Residue-level determinants of predicted Fv binding to a MoaD/ThiS family protein

The site posed a mixed chemical problem. Nonpolar side chains on neighbouring strands offered a greasy surface, charged residues of both signs stood around it, and the chain ended in a proline- and glycine-rich tail that presented little except its backbone. A binder had to cover the first, pair with the second and hydrogen-bond along the third. The target was a bacterial MoaD/ThiS family protein, and the binder was an antibody Fv with a heavy chain (HC) and a light chain (LC). Structures and outcomes alike were computed; nothing here was measured.

Target sequence: MTIRVLNYIYDDKRELTIEADAPLRVRDILNRASIPLDLFGMAIAGGKVLLLDDLVPPGSEVRLIPPVGGG

Starting Fv: VH: EVQLVESGGGLVQPGGSLRLSCAASGFTFSDYYMNWVRQAPGKGLEWVGFIKSKDNKETTEYSTSVKGRFTISRDNSKNTLYLQMNSLRAEDTAVYYCARLNADELSYFWGQGTLVTVSS VL: DIQMTQSPSSLSASVGDRVTITCRASSSVVILHWYQQKPGKAPKLLIYDANNLESGVPSRFSGSGSGTDYTLTISSLQPEDFATYYCQQFGAYGMTFGQGTKLEIK

This is the structural model for those sequences.
């Protein structure tokens, strides 16, 4: 089973596939993707906003969003 | 059908206060981040702030132009978003929109707006 | 905070013209939307995530770009396209809009 990661934190929306037999925390996904935690704003999976300790089940697509704010 | 209906706009003097409401229907309100966005007459769109969903502890973020003067809150039992505006200034004159974050599209569903006029 | 600068601020064009509007961000953004707004109405989403056409939007609208430079194109301008167009970036802590481009039909 895999988790598909769409990485919006960098400027090219890189897609990454992570092997997972059990749910992973968002922080574990960031670590496997070599993304510093301080560049993380939110994750979106299954139509919901997830934070660092929320679980992403195998077979999911997750989008990682930078912390950019409004002006 | 999803609906967002803003109310509470009107004329207020500088230094005054006003509370806007946004009545939500057609979706599970507590699951969504909710935003306020404003537009001064003849000007562009400006984000005011948001409040997070119930599961994300309903914390708030504000633009620098309103931080310290405006407060966003929600009442999930009434499906209502609020904007409390204090210490109003002429530059706060705008149509105020409530907007729901659609996480799947990374986009927003917009209400129709309510006009706030700050004038002596 | 990211500053979004649109060009031009206004333009006039004839029916049938190809129109190009640009949006430049002060630093790289990854999620950018285009909106159309007519007087007295809320903004209407046209293009999401740089180049995806929203359902019900005519195919004469298209978007392109990445990083700091994004473009909205109308391939053959129609009378109903008279409006103001905004780019908008999305981030975890809010959104930022460009200042808008007013399109007038000659």
């Amino acid at each position: 089973m895999t988790i598909r990661v769409l990485n919006y934190i960098y400027d090219d929306k890189r897609e990454l596939t992570i092997e997972a037999d059990a749910p992973l925390r968002v922080r574990d996904i960031l670590n496997r993707a070599s993304i510093p935690l301080d560049l993380f704003g939110m994750a979106i999976a299954g139509g919901k906003v997830l934070l660092l300790d929320d679980l992403v089940p195998p077979g999911s697509e997750v989008r990682l969003i930078p912390p950019v704010g409004g002006g | 059908e999803v609906q967002l209906v803003e109310s509470g706009g009107g004329l207020v003097q500088p230094g005054g206060s006003l509370r806007l409401s946004c009545a939500a229907s057609g979706f599970t309100f507590s699951d969504y981040y909710m935003n306020w966005v404003r537009q001064a007459p003849g000007k562009g769109l400006e984000w005011v702030g948001f409040i997070k969903s119930k599961d994300n502890k309903e914390t708030t973020e504000y633009s620098t132009s309103v931080k310290g003067r405006f407060t966003i809150s929600r009442d999930n039992s009434k499906n209502t978003l609020y904007l409390q505006m204090n210490s109003l200034r002429a530059e706060d004159t705008a149509v105020y929109y409530c907007a729901r974050l659609n996480a799947d599209e990374l986009s927003y569903f917009w209400g129709q707006g309510t006009l706030v006029t700050v004038s002596s | 905070d990211i500053q979004m600068t649109q060009s031009p601020s206004s333009l006039s064009a004839s029916v049938g013209d190809r129109v190009t509007i640009t949006c430049r961000a002060s630093s790289s953004v990854v999620i950018l939307h285009w909106y159309q707004q007519k007087p007295g109405k809320a903004p209407k989403l046209l293009i999401y995530d740089a180049n995806n056409l929203e359902s019900g939007v005519p195919s004469r609208f298209s978007g392109s770009g990445s990083g700091t430079d994004y473009t909205l194109t109308i391939s053959s301008l129609q009378p109903e396209d008279f409006a103001t167009y905004y780019c908008q970036q999305f981030g975890a802590y809010g959104m930022t809009f460009g200042q808008g481009t007013k399109l007038e039909i000659k």

Numbering is sequential along each chain. In the starting model, HC Y33 packed on target M42 and V49, while HC A103 and L106 covered I44, with L106 also reaching I65. LC D49 formed a salt bridge with K13, and LC A92 and Y93 paired through their backbones with the tail at P66, V68 and G70. Each design below was compared with the template, meaning the best design up to that point.

Design 1. The substitutions were HC N56->F in CDR-H2 and LC Y93->T in CDR-L3. Predicted affinity was far lower, and the template was kept. N56 had packed on target L51; Y93 had packed on P67 while its backbone paired with V68 and G70. With both replaced, no reliable placement of the Fv was recovered. Threonine probably covered the proline less well than the larger aromatic ring, although the pair was not separated.

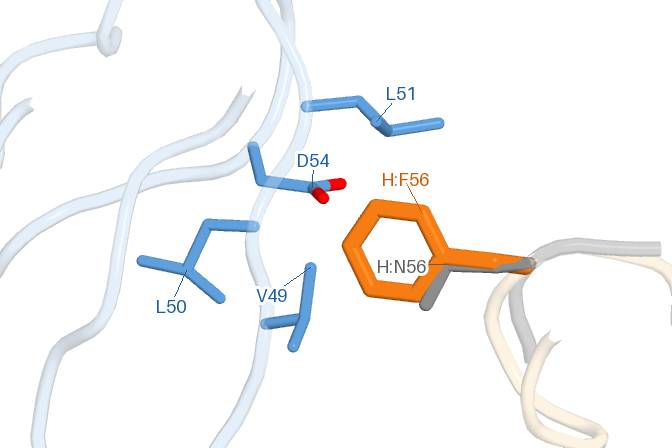
HC N56->F laid onto the earlier pose near target V49, L50, L51 and D54, with the old side chain gray, the new one orange and the target residues blue. Dashes in these pictures mark polar contacts in a single prediction; the discussion ignores those that don't recur across predictions.

Design 2. Four substitutions were combined: HC A103->N and D104->Y in CDR-H3, LC V30->F in CDR-L1 and LC G91->M in CDR-L3. Together they were predicted to be severely damaging, so the template stood. A103 had packed on target I44 and G47, D104 had hydrogen-bonded to the G47 backbone through its side chain, and V30 had packed on Y8 and D11. None of this survived in a dependable model. Methionine in place of glycine may have crowded the loop beside I65 and P66, but any of the four could have contributed.

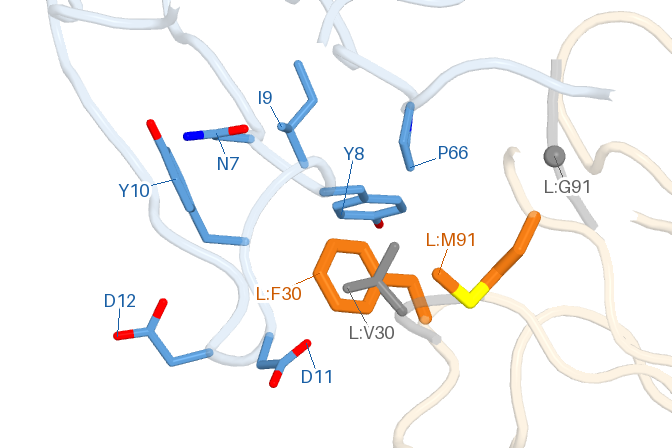
LC V30->F and G91->M near target Y8, Y10, D11 and P66.

Design 3. HC D55->K, L101->F and A103->H were introduced with LC F90->Y. The modelled interface improved, and all four substitutions entered the template. D55 and L101 had made no steady target contact. K55 now formed a salt bridge with D54, hydrogen-bonded to the V49 backbone and packed on L51, while F101 packed on M42, I65 and V68. H103 exchanged G47 for V49 and kept I44; Y90 gave up M42 but packed along I65 to V68 and hydrogen-bonded to the P66 backbone. The positive charge beside D54 was a plausible benefit, but the whole pose shifted, so credit could not be divided.

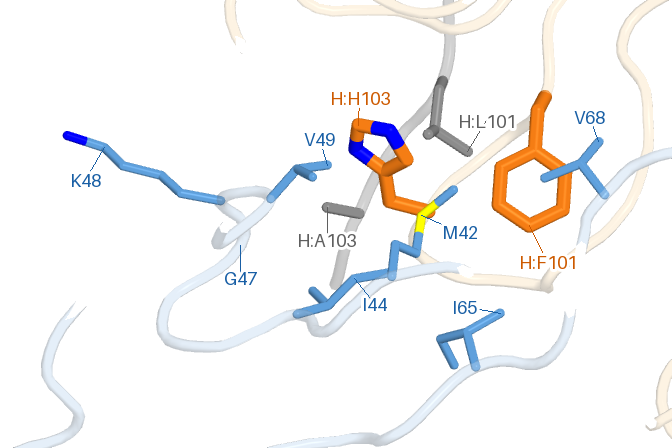
HC A103->H and L101->F near target M42, I44, V49, I65 and V68.

Design 4. Here HC D104->E was paired with LC V30->N. Predicted affinity was lower, and neither substitution was carried forward. In the template, D104 contributed a backbone hydrogen bond to target R63, and V30 packed on Y8, Y10 and D11. The new model gave no trustworthy pose. Asparagine was likely a poorer match than valine for the two tyrosine rings; the part played by E104 remained open.

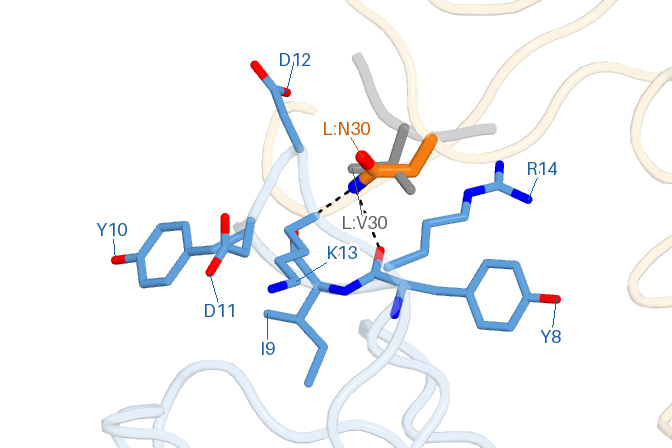
LC V30->N near target Y8, Y10, D11 and K13.

Design 5. HC H103->W was tested with LC Y90->F. The pair was expected to hurt, and the template was unchanged. W103 retained every listed contact of H103: packing on target I44 and V49 and the backbone hydrogen bond to R63. F90 still packed on I65, P66 and V68, but lost P67 and the side-chain hydrogen bond to the P66 backbone. The missing hydroxyl may therefore account for some of the decline, though a cost from the bulk of tryptophan could not be excluded.

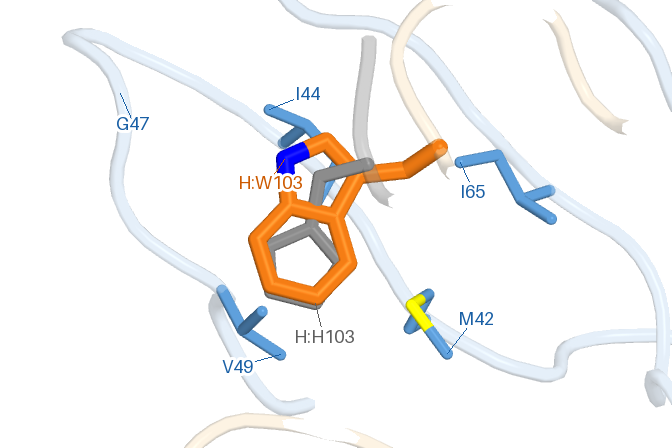
HC H103->W near target M42, I44, G47, V49 and I65.

Design 6. HC H103->S and LC A92->L were made together. The modelled interface deteriorated greatly, and the template was retained. H103 had packed on target I44 and V49, and A92 had packed on I9 while pairing with it backbone to backbone. No settled binding mode remained after the change. Serine was probably too small to replace the histidine's packing, but the effect of leucine at 92 was not isolated.

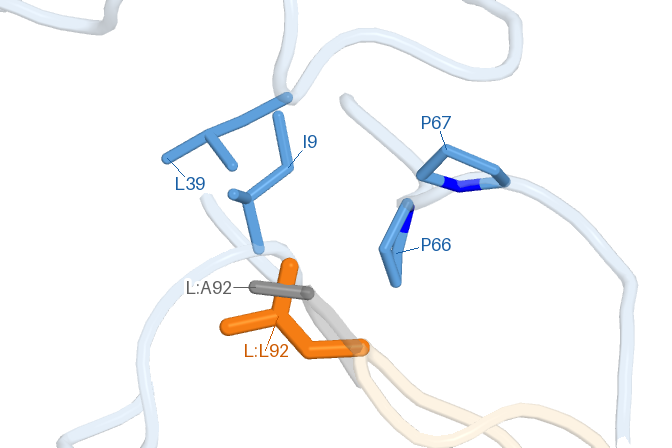
LC A92->L near target I9, L39, P66 and P67.

Design 7. The substitutions were HC F50->Y and Y108->K with LC V30->I and Y90->F. They were predicted to be strongly damaging as a set, and the template stayed in place. F50 had packed on target V68 and G69, Y108 had only grazed V68, and V30 had lain against Y8, Y10 and D11. Y90 had bridged I65 to V68. The model no longer held a convincing pose. A lysine charge near nonpolar V68 was one likely liability among several.

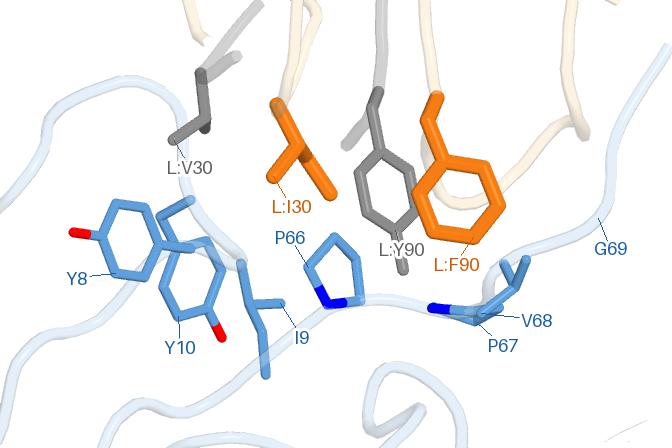
LC V30->I and Y90->F laid onto the earlier pose near target Y8, Y10, P66 and V68.

Design 8. HC L106->Y and Y108->R were joined by LC D49->N and G94->M. Predicted affinity fell far below that of the template, which was kept. L106 had packed on target Y8 and I65. The other three had touched the target only lightly: Y108 at V68, D49 at Y8, and G94 along P67, G69 and G70. Again the Fv could not be placed with confidence. Arginine, like lysine before it, put a charge near V68, which may have been unfavorable, but four simultaneous changes prevented any assignment.

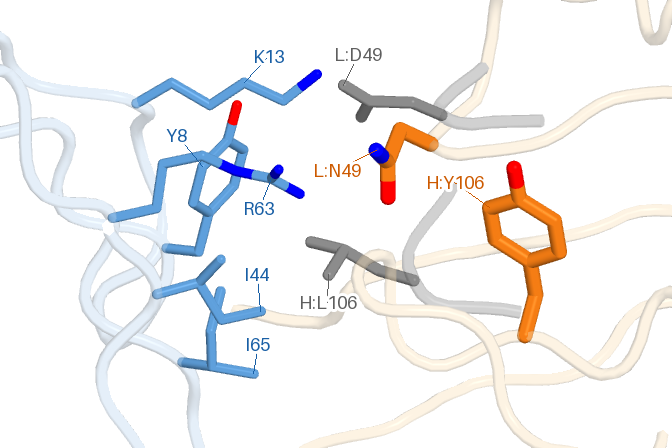
LC D49->N and HC L106->Y laid onto the earlier pose near target Y8, K13, R63 and I65.

Design 9. HC S53->L in CDR-H2 was combined with HC D104->E in CDR-H3. This pair was predicted to be highly advantageous, and both substitutions joined the template. S53 had made no steady contact, whereas L53 packed on target V49. E104 kept the same backbone hydrogen bond to R63 that D104 had made. Nearby, H103 gained a side-chain hydrogen bond to the G47 backbone, while LC V30 lost Y10. New nonpolar contact at V49 was the most visible reason for the gain, but E104 was not tested alone.

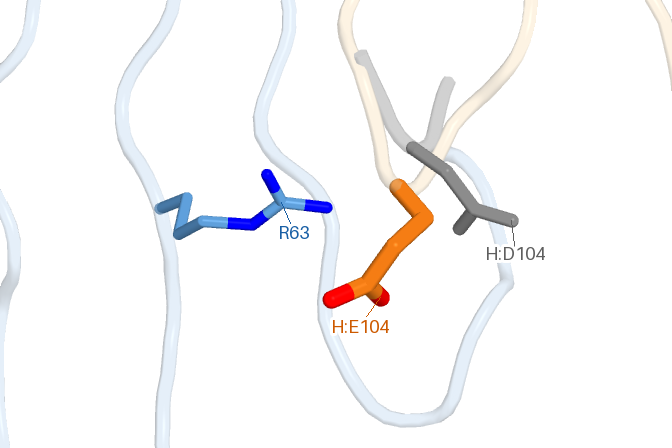
HC D104->E near target R63.

Design 10. HC H103->I and LC D49->Q followed. The modelled interface was much worse, and the template remained. I103 still packed on target I44 and kept its backbone hydrogen bond to R63, but lost V49 and the side-chain bond to the G47 backbone. Q49 only brushed Y8 and K13, where D49 had formed a salt bridge with K13. HC N56 also lost L51, although LC V30 regained Y10. Both replacements removed a polar or charged partnership, a likely common cause.

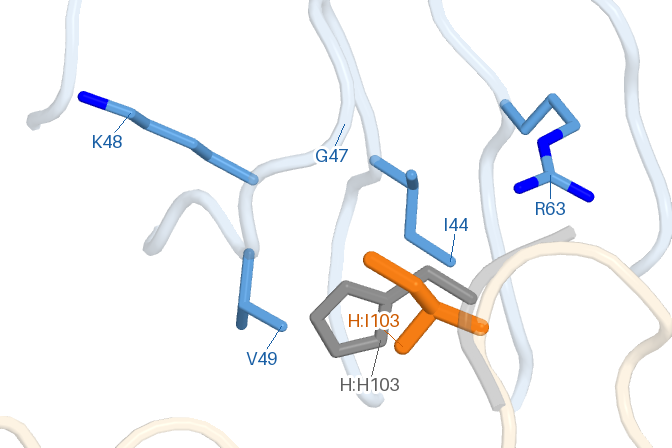
HC H103->I near target I44, G47, V49 and R63.

Design 11. HC K55->D, F101->L and H103->A were made with LC Y90->F, restoring the starting residues at all four positions. Predicted affinity dropped severely, and the template kept its own residues. K55 had paired with target D54, F101 had packed on M42, H103 had engaged I44, G47 and V49, and Y90 had hydrogen-bonded to the P66 backbone. The restored set yielded no dependable pose. Placing D55 near D54 probably brought like charges together, but the result spoke for the four residues as a group.

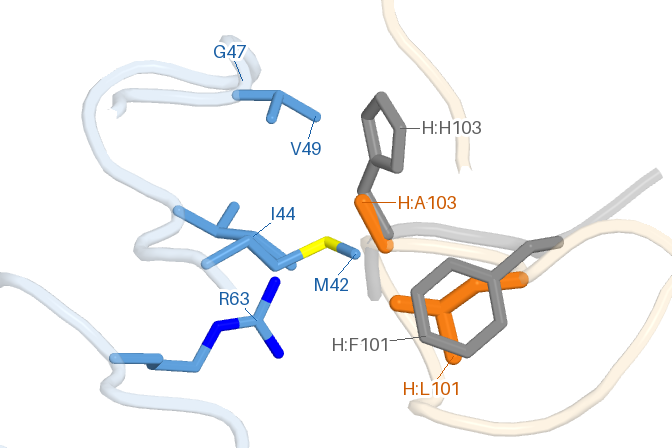
HC H103->A and F101->L near target M42, I44, G47, V49 and R63.

Design 12. The set comprised HC L53->S and L106->E with LC D49->E and A92->Q. It was expected to hurt badly, and none of it was adopted. L53 had packed on target V49, L106 on Y8 and I65, and D49 had held its salt bridge with K13; A92 had made only slight contact with P66 and P67. The interface could not be modelled reliably. A charged glutamate was a poor match for the nonpolar surface of I65, though its share of the loss was not isolated.

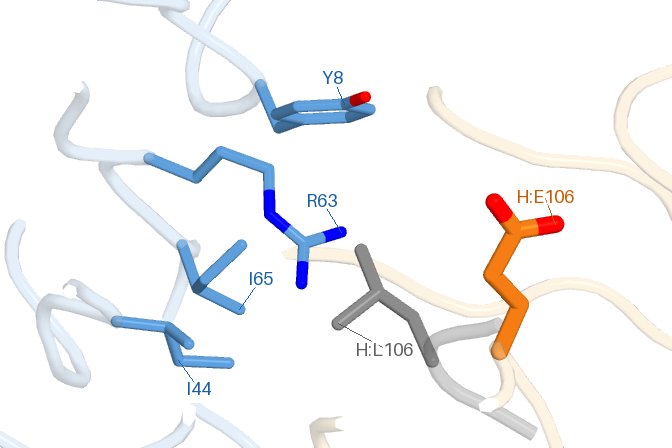
HC L106->E laid onto the earlier pose near target Y8, I44, R63 and I65.

Design 13. HC K55->D was tried with HC E104->Q. The two were predicted to be very damaging, leaving the template as before. D55 kept its packing on target L51 but lost the salt bridge with D54 and the side-chain hydrogen bond to the V49 backbone. Q104 preserved the backbone hydrogen bond to R63, and N56 lost L51. The contact losses pointed towards position 55, where repulsion between D55 and D54 was likely, but a cost from neutralizing E104 remained possible.

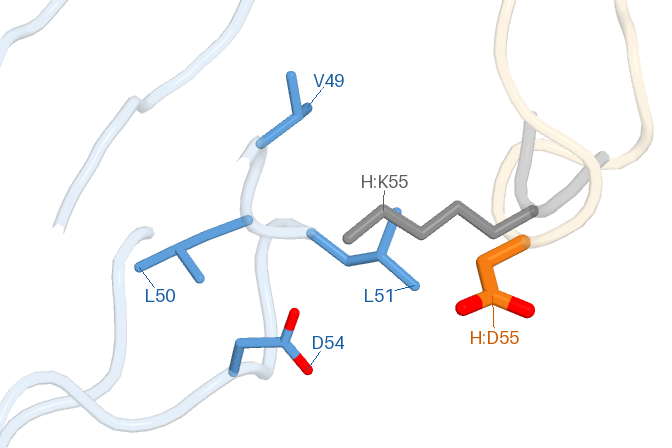
HC K55->D near target V49, L50, L51 and D54.

Design 14. Four light-chain substitutions were made: V30->A, Y90->K, G91->S and Y93->F. Predicted affinity was lower, and the template was retained. A30 kept both its packing on target Y8 and its backbone hydrogen bond to K13. K90 barely met M42, losing I65, V68 and the bond to the P66 backbone. S91 and F93 gained contacts at P67, but the pose shifted and HC F50 lost V68 and G69. Lysine's charge was probably ill suited to the nonpolar surface that Y90 had covered.

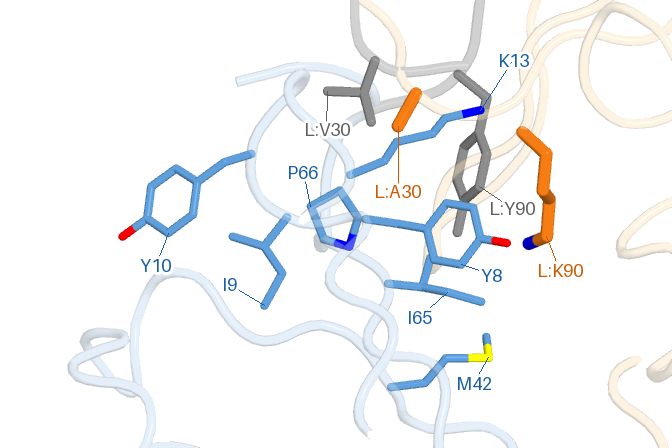
LC V30->A and Y90->K near target Y8, K13, M42, I65 and P66.

Design 15. HC F50->W and L106->F were combined with LC V30->E and D49->A. The modelled interface deteriorated sharply, and the template did not change. F50 had packed on target V68 and G69, L106 on Y8 and I65, and V30 on Y8, while D49 had formed its salt bridge with K13. No believable pose was obtained. Alanine could not replace the charge of D49, a probable loss, although the larger aromatics and E30 were equally untested on their own.

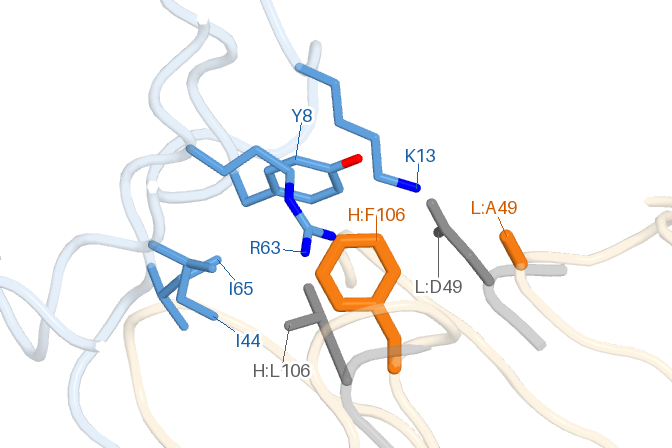
HC L106->F and LC D49->A laid onto the earlier pose near target Y8, K13, R63 and I65.

Design 16. HC K55->L was accompanied by LC G91->K. Predicted affinity was again far lower, and both substitutions were dropped. L55 still packed on target L51, but the salt bridge with D54 and the hydrogen bond to the V49 backbone were gone. K91 only skimmed P66, much as G91 had lightly touched P66 and P67. An uncharged leucine could not answer D54, which probably mattered, with some cost from K91 also possible.

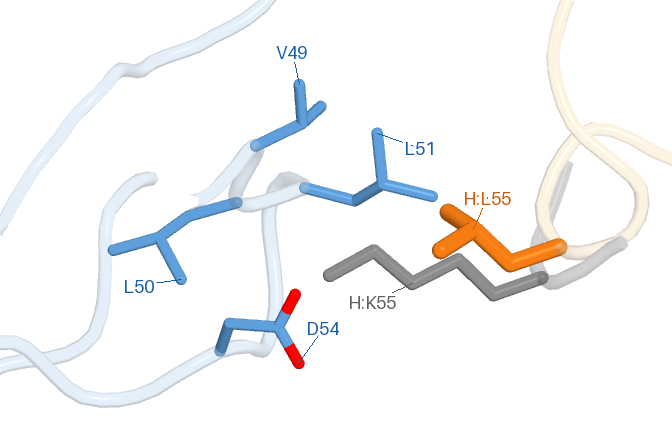
HC K55->L near target V49, L50, L51 and D54.

Design 17. LC V30->A returned, this time with LC M95->T. The pair was predicted to be advantageous, and both substitutions entered the template. A30 kept the backbone hydrogen bond to target K13 but no longer packed on Y8, and T95 preserved the backbone pairing with G69. LC I31 gained P66, whereas Y90 lost I65 and its bond to the P66 backbone. These contacts did not explain the improvement, and the two substitutions were not separated.

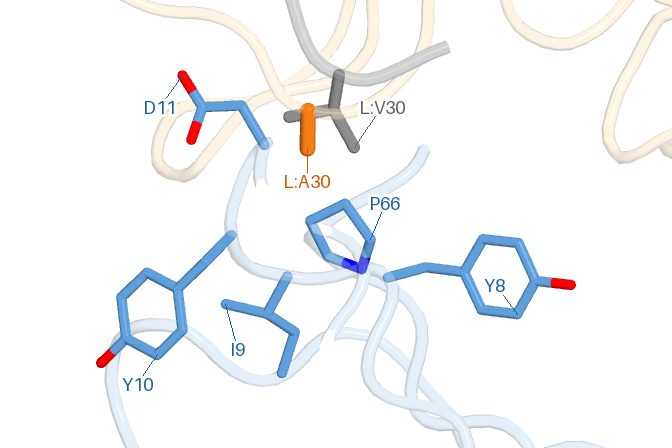
LC V30->A near target Y8, Y10, D11 and P66.

Design 17 was the best overall, with predicted affinity far above that of the starting Fv. It combined HC S53->L, D55->K, L101->F, A103->H and D104->E with LC V30->A, F90->Y and M95->T.

Final Fv: VH: EVQLVESGGGLVQPGGSLRLSCAASGFTFSDYYMNWVRQAPGKGLEWVGFIKLKKNKETTEYSTSVKGRFTISRDNSKNTLYLQMNSLRAEDTAVYYCARFNHEELSYFWGQGTLVTVSS VL: DIQMTQSPSSLSASVGDRVTITCRASSSVAILHWYQQKPGKAPKLLIYDANNLESGVPSRFSGSGSGTDYTLTISSLQPEDFATYYCQQYGAYGTTFGQGTKLEIK

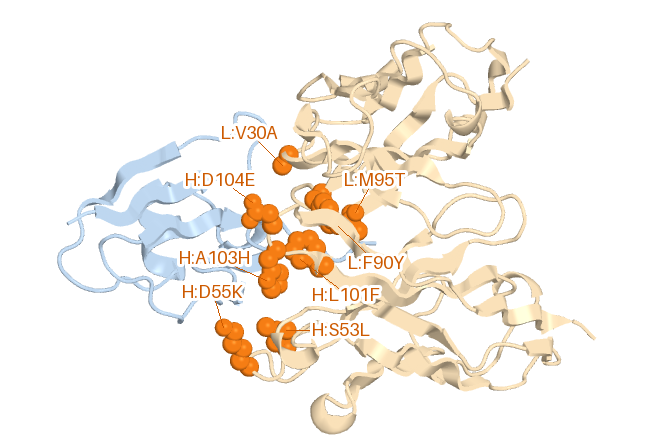
The whole final complex, with the target pale blue, the binder pale orange and the side chains that differ from the start shown as orange spheres.

What this target wants from a binder, as far as the predictions show, begins with CDR-H2. They favor a positive side chain at HC 55, facing D54: aspartate and leucine there both accompanied large losses, always alongside other changes. They also favor leucine at HC 53 against V49 and an aromatic at HC 50 beside V68 and G69, where phenylalanine was retained.

In CDR-H3, histidine is favored at HC 103, where it packs on I44 and V49 and hydrogen-bonds to the G47 backbone; none of the replacements tried fared better. Phenylalanine at HC 101 suits M42 and V68, and leucine at HC 106 suits Y8 and I65. At HC 104 the recurring contact is a backbone hydrogen bond to R63, so the preference for glutamate is less certain.

In the light chain, an acid at LC 49 can pair with K13, and aspartate is the supported choice. Tyrosine is favored at LC 90, though its contacts varied, and a small nonpolar residue at LC 30 was accepted. Backbone pairing at LC 95 serves the glycine-rich tail. The predictions advise against an acid facing D54, charges set against the nonpolar strip, loss of the acid near K13, and bulk at the light-chain glycines 91 and 94. These cautions stay provisional, because no substitution was ever tested alone.